Client: My target is a bacterial MazG nucleotide pyrophosphohydrolase domain protein, with this sequence: MKENIIEEILAERDRQDHKWGEQNHNPIEWCAILVEEVGEVSKAALETYFKYNGKDSYSEYRKELIQVSAVAMAMVECLDRIK

The starting design is a 94-residue minibinder: SLPGETEEERVRREALAFNQGFFNIAITSMIVAFKSGNSFVVGRAARALRILRGNIRFLDPAAADRATEGLYARLREELPDPAHVEEGIRLFRQ

The two are predicted to dock like this:
């Protein structure tokens, strides 16, 4: 279970690097990026909880959580590059 | 929970407070990104604001209108460059 989740996060990190390249932002700017992802998690949670837009499973919520985890990992990677 | 409040009413109230809080944070993020010249992060903050306004509107449409006016007020007050104010509003309205 945990190992499969880790593989999904690593795959998302790879996808992000392919799409955006190596991202270097200061921690305040990274927090702005994280807030966008949290908004997506909140949207997915609300839509499923209230059965809005035809959502009847938490699959999108799960997907958005993997993306939040990947962003947090990217934030740590960025910090470690400048130490 | 509040007296006489149903579970659904409580969840709606708490979700509204959560999304309003993050909307205000995203306003600050956009302002900081403009001042630092980070156009990528300006774009991400604009998307965050649109998503969070949508969540607020789902929960309370009047609150979404107030959130939008609050965004415009803060951009006008805190960004010295009127071109940045105009761009922030344009990106938010996409």
């Amino acid at each position: 279970m945990k190992e499969n989740i880790i593989e999904e996060i690593l795959a998302e990190r790879d996808r992000q690097d392919h799409k955006w390249g190596e991202q270097n932002h200061n921690p305040i700017e990274w927090c702005a990026i994280l807030v966008e992802e949290v908004g997506e998690v909140s949207k997915a949670a609300l839509e499923t909880y209230f059965k809005y837009n035809g959502k009847d499973s938490y699959s999108e919520y799960r997907k958005e959580l993997i993306q939040v985890s990947a962003v947090a990992m990217a934030m740590v990677e960025c910090l470690d590059r400048i130490k | 929970s509040l007296p006489g409040e149903t579970e659904e009413e409580r969840v709606r109230r708490e979700a509204l407070a959560f999304n309003q809080g993050f909307f205000n944070i995203a306003i600050t993020s956009m302002i900081v990104a403009f001042k630092s010249g980070n156009s990528f992060v300006v774009g991400r903050a604009a998307r965050a604001l649109r998503i969070l306004r949508g969540n607020i509107r789902f929960l309370d449409p009047a609150a979404a209108d107030r959130a939008t006016e609050g965004l415009y007020a803060r951009l006008r007050e805190e960004l010295p460059d009127p071109a940045h104010v105009e761009e922030g509003i344009r990106l938010f309205r996409q």

How does it sit on the target?

Consultant: The structures and binding effects I describe are a prediction model's plausible guesses, and none is measured. Two binder helices lie along a mostly helical stretch of the target. At one end, the binder's connecting loop and its neighbours meet target His25 and Glu29. In the middle, binder Phe22 and Ala48 rest against target Val35, while binder Arg44 and Arg47 pair with target Glu36. At the other end, both helices gather around target Phe50.

Client: What happens with serine in place of Asn38 and aspartate in place of Asn55 in the binder?

Consultant: Asn38 hydrogen-bonds to target His25 and Glu29. Asn55 bonds to the backbone of target Gly39 and touches target Lys43 and Leu46. This step is predicted to be harmful. Ser38 loses both bonds, probably for lack of reach, and Asp55 bonds instead to the target's Ser42 and Lys43 backbone. Either mutation could be responsible.

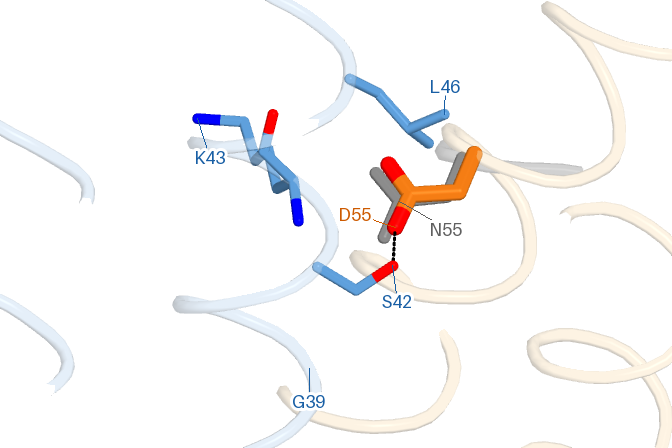
Aspartate in place of binder Asn55, with the old side chain gray, the new one orange, and target Gly39, Ser42, Lys43 and Leu46 blue. In every panel, a dashed line is a polar contact in that particular model; the description keeps to bonds found in a majority of the models.

Client: And arginine in place of Asn38, with histidine in place of Arg47?

Consultant: The old residues hold target His25 and Glu29, and target Glu36, respectively. The pair is predicted to be harmless, but a tie leaves the starting design as the current lead. Arg38 forms a salt bridge with target Glu29 and His47 hydrogen-bonds to target Glu36, so the new polar contacts may compensate for the old.

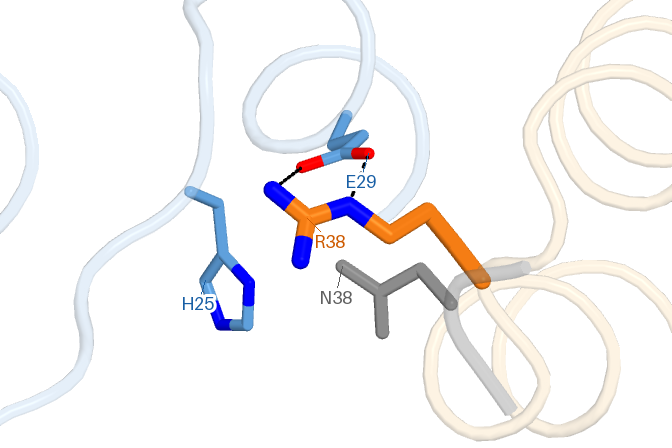
Arginine in place of binder Asn38, with target His25 and Glu29.

Client: What about phenylalanine in place of Ser36?

Consultant: Ser36 hydrogen-bonds to target Glu29. The predicted effect is harmless, with no gain. Phe36 finds no lasting partner, but binder Phe40 and Arg44 pick up contacts as others fade, which may even things out.

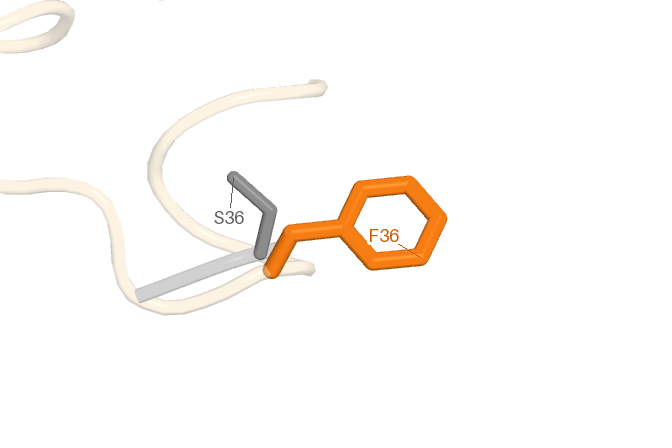
Phenylalanine in place of binder Ser36, with the old binder overlaid on the new pose and no target residue near enough to draw.

Client: How does threonine in place of Arg47 fare?

Consultant: Arg47 lies against target Glu36 and forms a salt bridge with it. Replacing it is predicted to be harmless. Thr47 still touches that glutamate, suggesting that the charge pairing adds little, as is common where water competes for both partners.

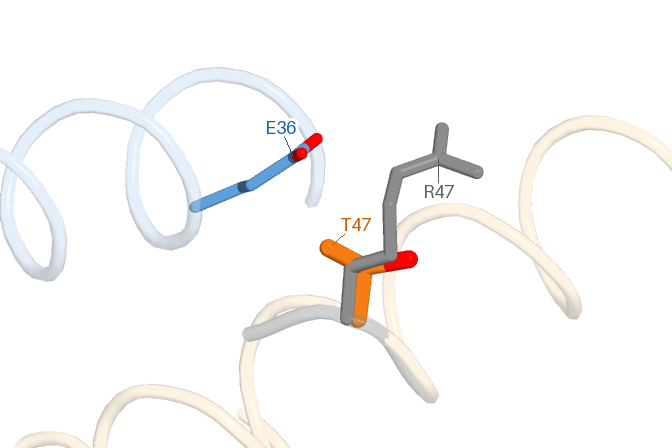
Threonine in place of binder Arg47, beside target Glu36.

Client: And alanine in place of Arg12?

Consultant: Arg12 leans on target Phe50. This mutation is also predicted to be harmless, and the current lead stays. Ala12 only grazes the ring, but binder Glu8, Val11 and Phe58 still cover it, perhaps making the long side chain dispensable.

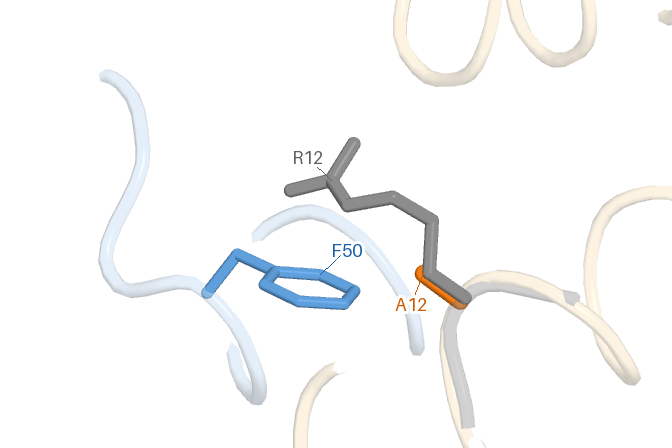
Alanine in place of binder Arg12, beside target Phe50.

Client: Suppose the binder has phenylalanine in place of Val32 and asparagine in place of Ala48.

Consultant: Val32 just brushes target Ile28, while Ala48 sits against target Val35 and Glu36. Together the mutations are predicted to be harmful. Phe32 makes fuller contact with target Ile28, but Asn48 loses target Val35, and binder Phe18, Arg47 and Ile51 each lose some packing. Added bulk at either site may push the helices off their seat.

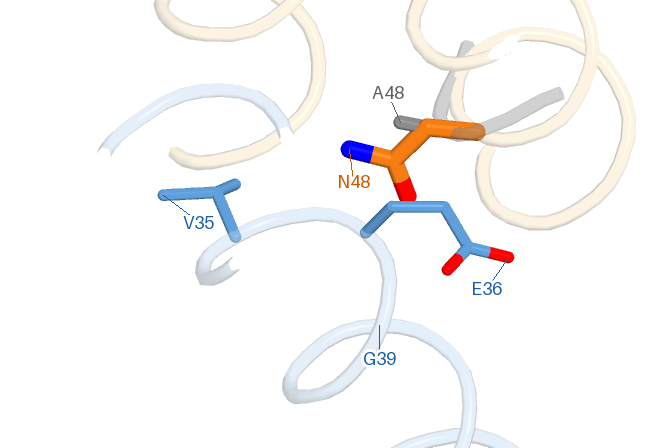
Asparagine in place of binder Ala48, with target Val35, Glu36 and Gly39.

Client: What of tyrosine in place of Phe40, with phenylalanine in place of Ala48?

Consultant: Phe40 touches target Gln23 and His25, and Ala48 target Val35 and Glu36. The prediction is a harmful step. Tyr40 shifts to target His25, Glu29 and Ile33, and Phe48 adds target Gly39, yet binder Phe18, Asn19 and Phe22 all lose contacts. A ring at position 48 may prop the first helix away, though the tyrosine could share the blame.

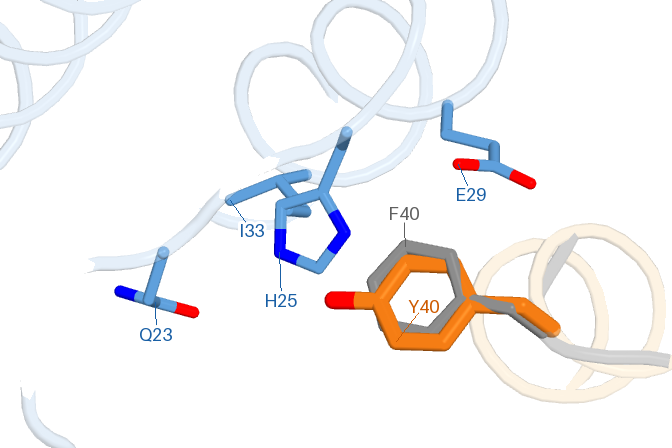
Tyrosine in place of binder Phe40, with the old binder overlaid on the new pose, and target Gln23, His25, Glu29 and Ile33.

Client: And aspartate in place of Phe22, with lysine in place of Ala48?

Consultant: Phe22 covers target Val35 and Val38, next to where Ala48 meets target Val35 and Glu36. This is predicted to be very harmful. No reliable bound arrangement emerges, so the new contacts are unknown. Burying charges against the valines would plausibly be costly, because charged groups must shed their water.

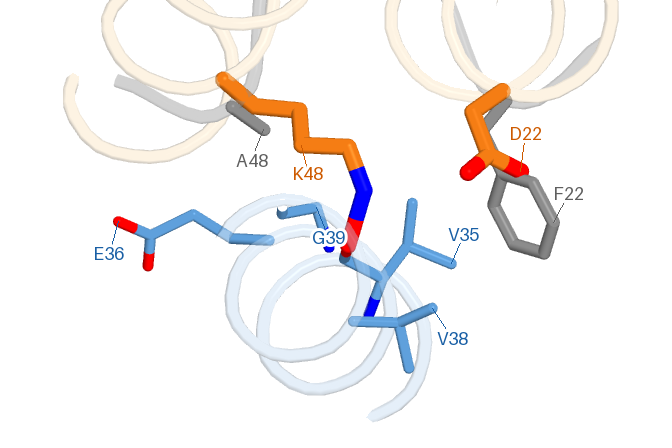
Lysine in place of binder Ala48 and aspartate in place of binder Phe22, with target Val35, Glu36, Val38 and Gly39.

Client: What does histidine in place of Ile51 do?

Consultant: Ile51 lies over target Gly39 and Glu40. This single mutation is predicted to be severely harmful, and the binder's placement becomes uncertain. Glycine leaves a shallow hollow on a helix, which an aliphatic side chain probably fills better than a polar ring.

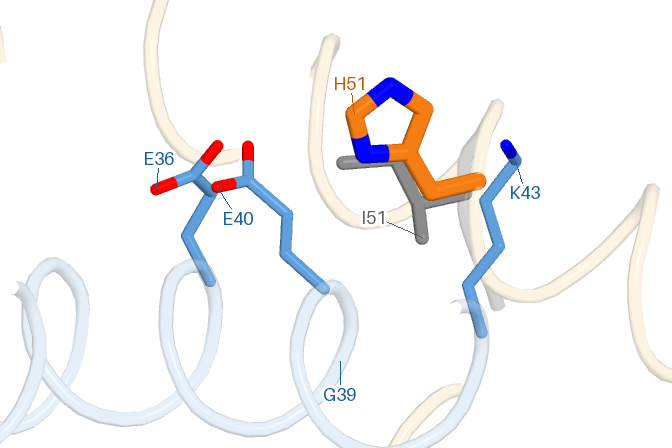
Histidine in place of binder Ile51, with target Glu36, Gly39, Glu40 and Lys43.

Client: How about alanine in place of Arg53?

Consultant: Arg53 has no consistent contact with the target. The mutation is predicted to be helpful, and this design becomes the current lead. Ala53 has no target partner either, so contacts don't explain the gain. Alanine might steady the second helix, but that is conjecture.

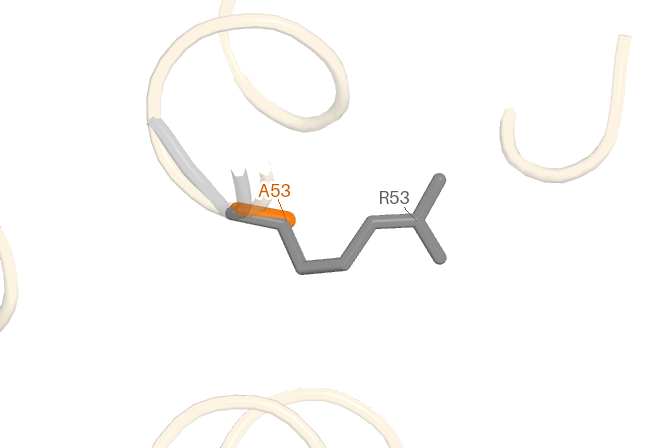
Alanine in place of binder Arg53, with no target residue close enough to show.

Client: With Ala53 kept, what about tryptophan in place of Ser29?

Consultant: Ser29 rests on target Ala32. The swap is predicted to be harmful. Trp29 spreads across target Cys31, Ala32 and Val35, while distant binder Val11 loses target Phe50. The large ring may tilt the binder, so more local contact need not mean a better overall fit.

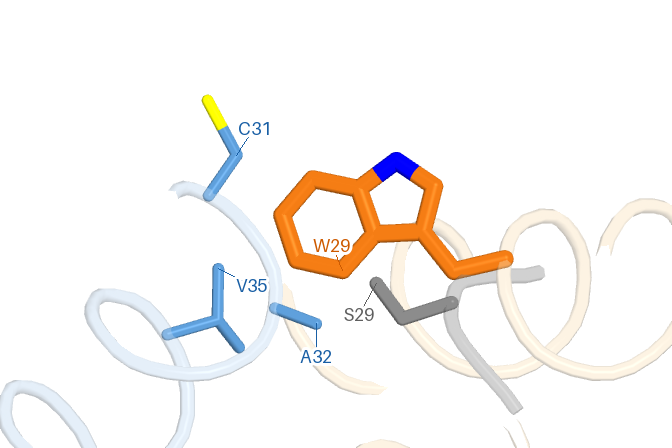
Tryptophan in place of binder Ser29, with target Cys31, Ala32 and Val35.

Client: And glutamate in place of Phe40?

Consultant: In the current lead, Phe40 lies against target Trp20 and His25. Glutamate there is predicted to be harmful. It only skims target Gln23 and His25, and although binder Arg47 gains a salt bridge with target Glu40, that apparently cannot make up for the lost aromatic packing.

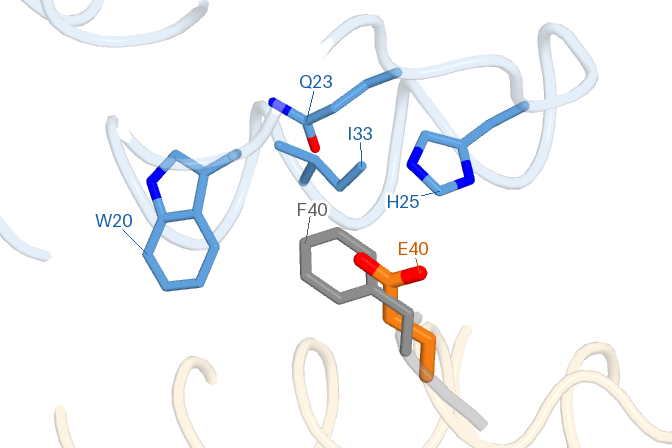
Glutamate in place of binder Phe40, with target Trp20, Gln23, His25 and Ile33.

Client: What happens with arginine in place of Ser36?

Consultant: Ser36 still has its hydrogen bond to target Glu29. This step is predicted to be helpful, so Arg36 joins Ala53 in the current lead. The arginine lies along target Asn26 and Glu29 and forms a salt bridge with the latter, while binder Ser29 gains a bond to the backbone of target Ile28. Reach combined with positive charge probably matters, since phenylalanine's bulk brings no gain.

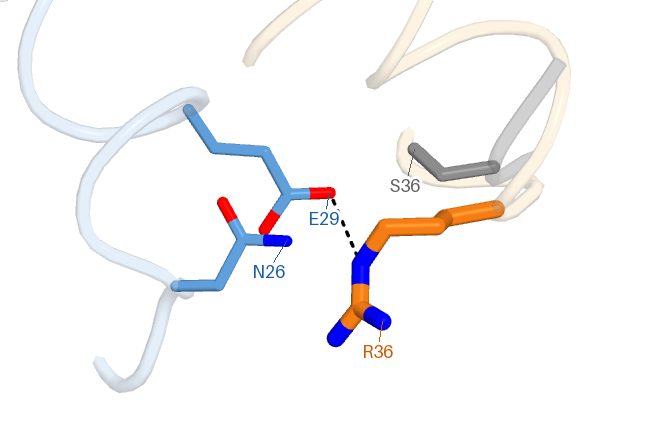
Arginine in place of binder Ser36, with target Asn26 and Glu29.

Client: And methionine in place of Phe22, with histidine in place of Arg44?

Consultant: Phe22 covers target Val35 and Val38. Arg44 touches target Ile33 and forms salt bridges with target Glu36 and Glu37. The combination is predicted to be helpful, and both mutations enter the current lead. Met22 keeps both valines, while His44 sits against target Ile33 and Glu36, hydrogen-bonding to the latter. Flexible methionine or the shorter histidine may allow a closer fit, but neither can be credited alone.

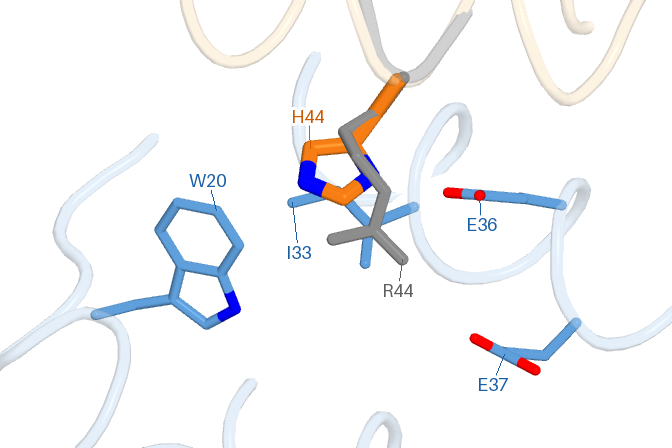
Histidine in place of binder Arg44, with target Trp20, Ile33, Glu36 and Glu37.

Client: What about serine in place of Asn38 on its own?

Consultant: From the loop, Asn38 bonds to target His25 and Glu29. Losing it is predicted to be very harmful. Ser38 scarcely reaches the glutamate and makes neither bond. Binder Ser29 also loses its bonds to the target backbone, and binder Ile25 leaves target Val35, suggesting that the asparagine anchors the neighbouring helix too.

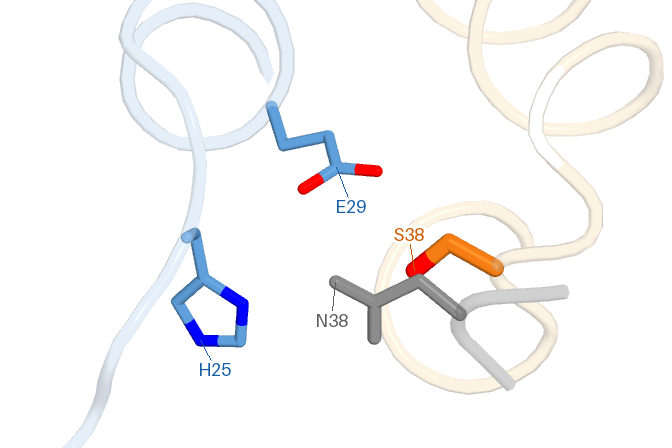
Serine in place of binder Asn38, with target His25 and Glu29.

Client: How do glutamate in place of Arg36 and alanine in place of Asn55 fare?

Consultant: Arg36 touches target Asn26 and pairs with target Glu29. Asn55 bonds to the backbone of target Gly39 and touches target Lys43 and Leu46. The predicted result is strongly harmful, with no dependable pose to inspect. Glu36 would likely repel target Glu29, and alanine's side chain cannot hydrogen-bond, so either or both could matter.

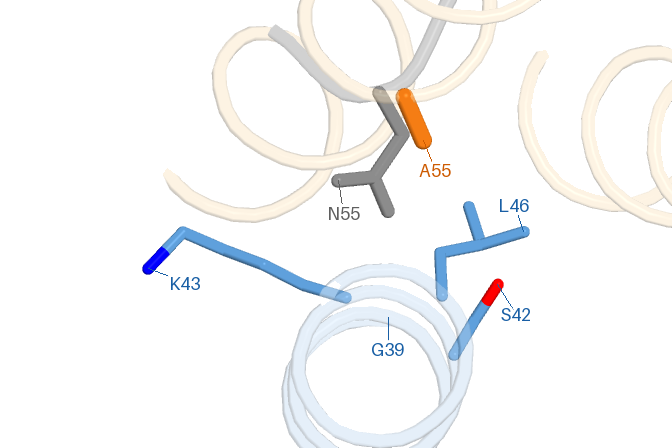
Alanine in place of binder Asn55, with target Gly39, Ser42, Lys43 and Leu46.

Client: And isoleucine in place of Ala33, with tyrosine in place of Arg36?

Consultant: Ala33 lightly touches target Glu29, the salt-bridge partner of Arg36. This pair is predicted to be very harmful. Binder Ile33 now presses on that glutamate, and binder Asn38 gains a backbone hydrogen bond with it, but Tyr36 has no stable contact. Losing the salt bridge is a likely cause, and crowding by the isoleucine may contribute.

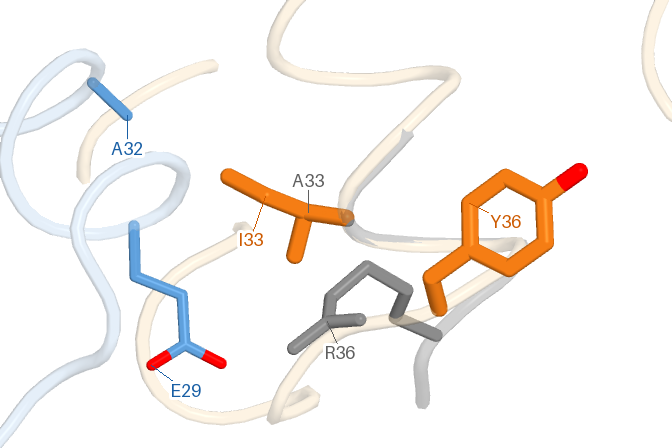
Tyrosine in place of binder Arg36 and isoleucine in place of binder Ala33, with the old binder overlaid on the new pose, and target Glu29 and Ala32.

Client: What does isoleucine in place of Val32 do?

Consultant: Val32 sits against target Ile28 in the current lead. Though it adds just one carbon, the mutation is predicted to be severely harmful. Ile32 keeps that contact, but binder Ser29 loses its bonds to the backbone of target Ile28 and Ala32, and binder Ile25 loses target Val35. The fit may simply leave no spare room.

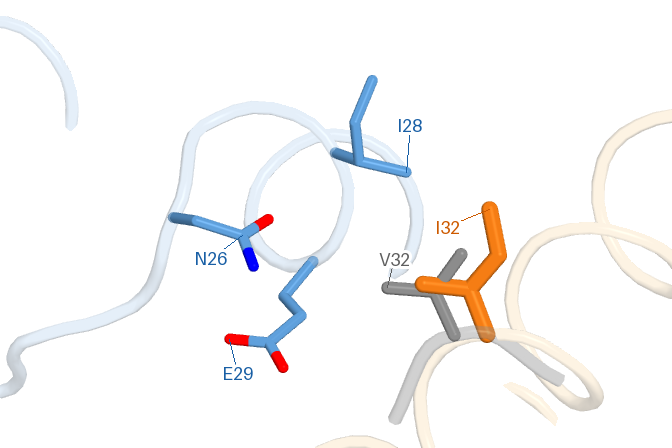
Isoleucine in place of binder Val32, with target Asn26, Ile28 and Glu29.

Client: And leucine in place of Ala48, with isoleucine in place of Phe58?

Consultant: Ala48 meets target Val35 and Glu36, while Phe58 lies against target Phe50 and Tyr52. The step is predicted to be highly harmful. Leu48 makes only glancing contacts, Ile58 keeps just target Tyr52, and binder Val11, Phe18 and Asn19 lose contacts. Crowding in the middle and the missing ring are both plausible causes.

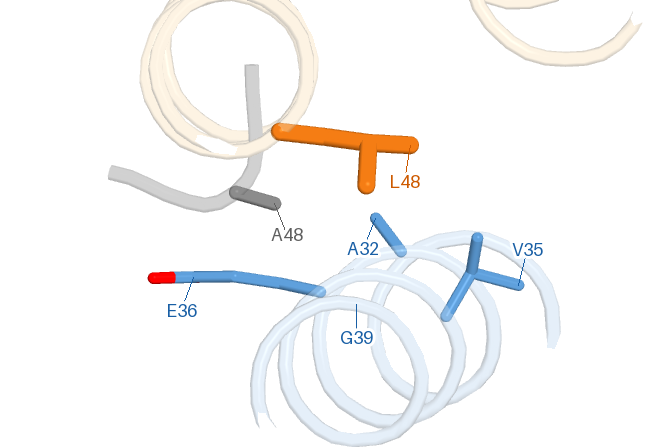
Leucine in place of binder Ala48, with target Ala32, Val35, Glu36 and Gly39.

Client: Which design comes out best overall?

Consultant: The one carrying Met22, Arg36, His44 and Ala53. It is predicted to be far better than the start, with a confidently modelled interface: SLPGETEEERVRREALAFNQGMFNIAITSMIVAFKRGNSFVVGHAARALRILAGNIRFLDPAAADRATEGLYARLREELPDPAHVEEGIRLFRQ

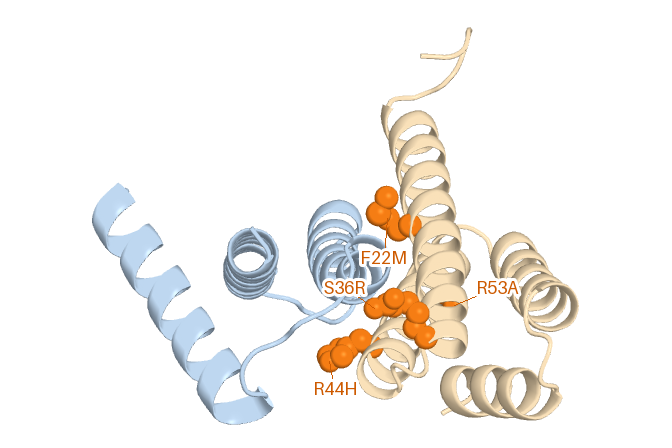
The whole final complex, with the target pale blue, the binder pale orange, and side chains that differ from the start as orange spheres.

Client: So what does this target want from a binder?

Consultant: Around target His25 and Glu29, the predictions favor polar side chains with enough reach: binder Asn38 for hydrogen bonds and Arg36 for a salt bridge. Beside them, they favor the ring of binder Phe40 against target Trp20 and His25.

Along the target helix, they favor a close fit. Binder Met22 and Ile51 supply hydrophobic cover for target Val35, Val38 and Gly39, while binder Ser29, Val32 and Ala48 stay compact. Binder His44, introduced together with Met22, bonds to target Glu36. Farther along, the best design keeps Asn55 bonded to the target backbone and Phe58 against target Phe50 and Tyr52. The case for binder Ala48, Asn55 and Phe58 rests only on paired mutations. Binder positions 12 and 47 appear tolerant, and alanine is preferred to arginine at 53, outside the interface.

The predictions argue against shortening binder Asn38 to serine, putting an acid at binder position 40, or bringing charges or a polar ring onto the target's valine and glycine patch. They also discourage extra bulk at binder positions 29, 32 and probably 48, where larger side chains come with lost contacts elsewhere along the interface.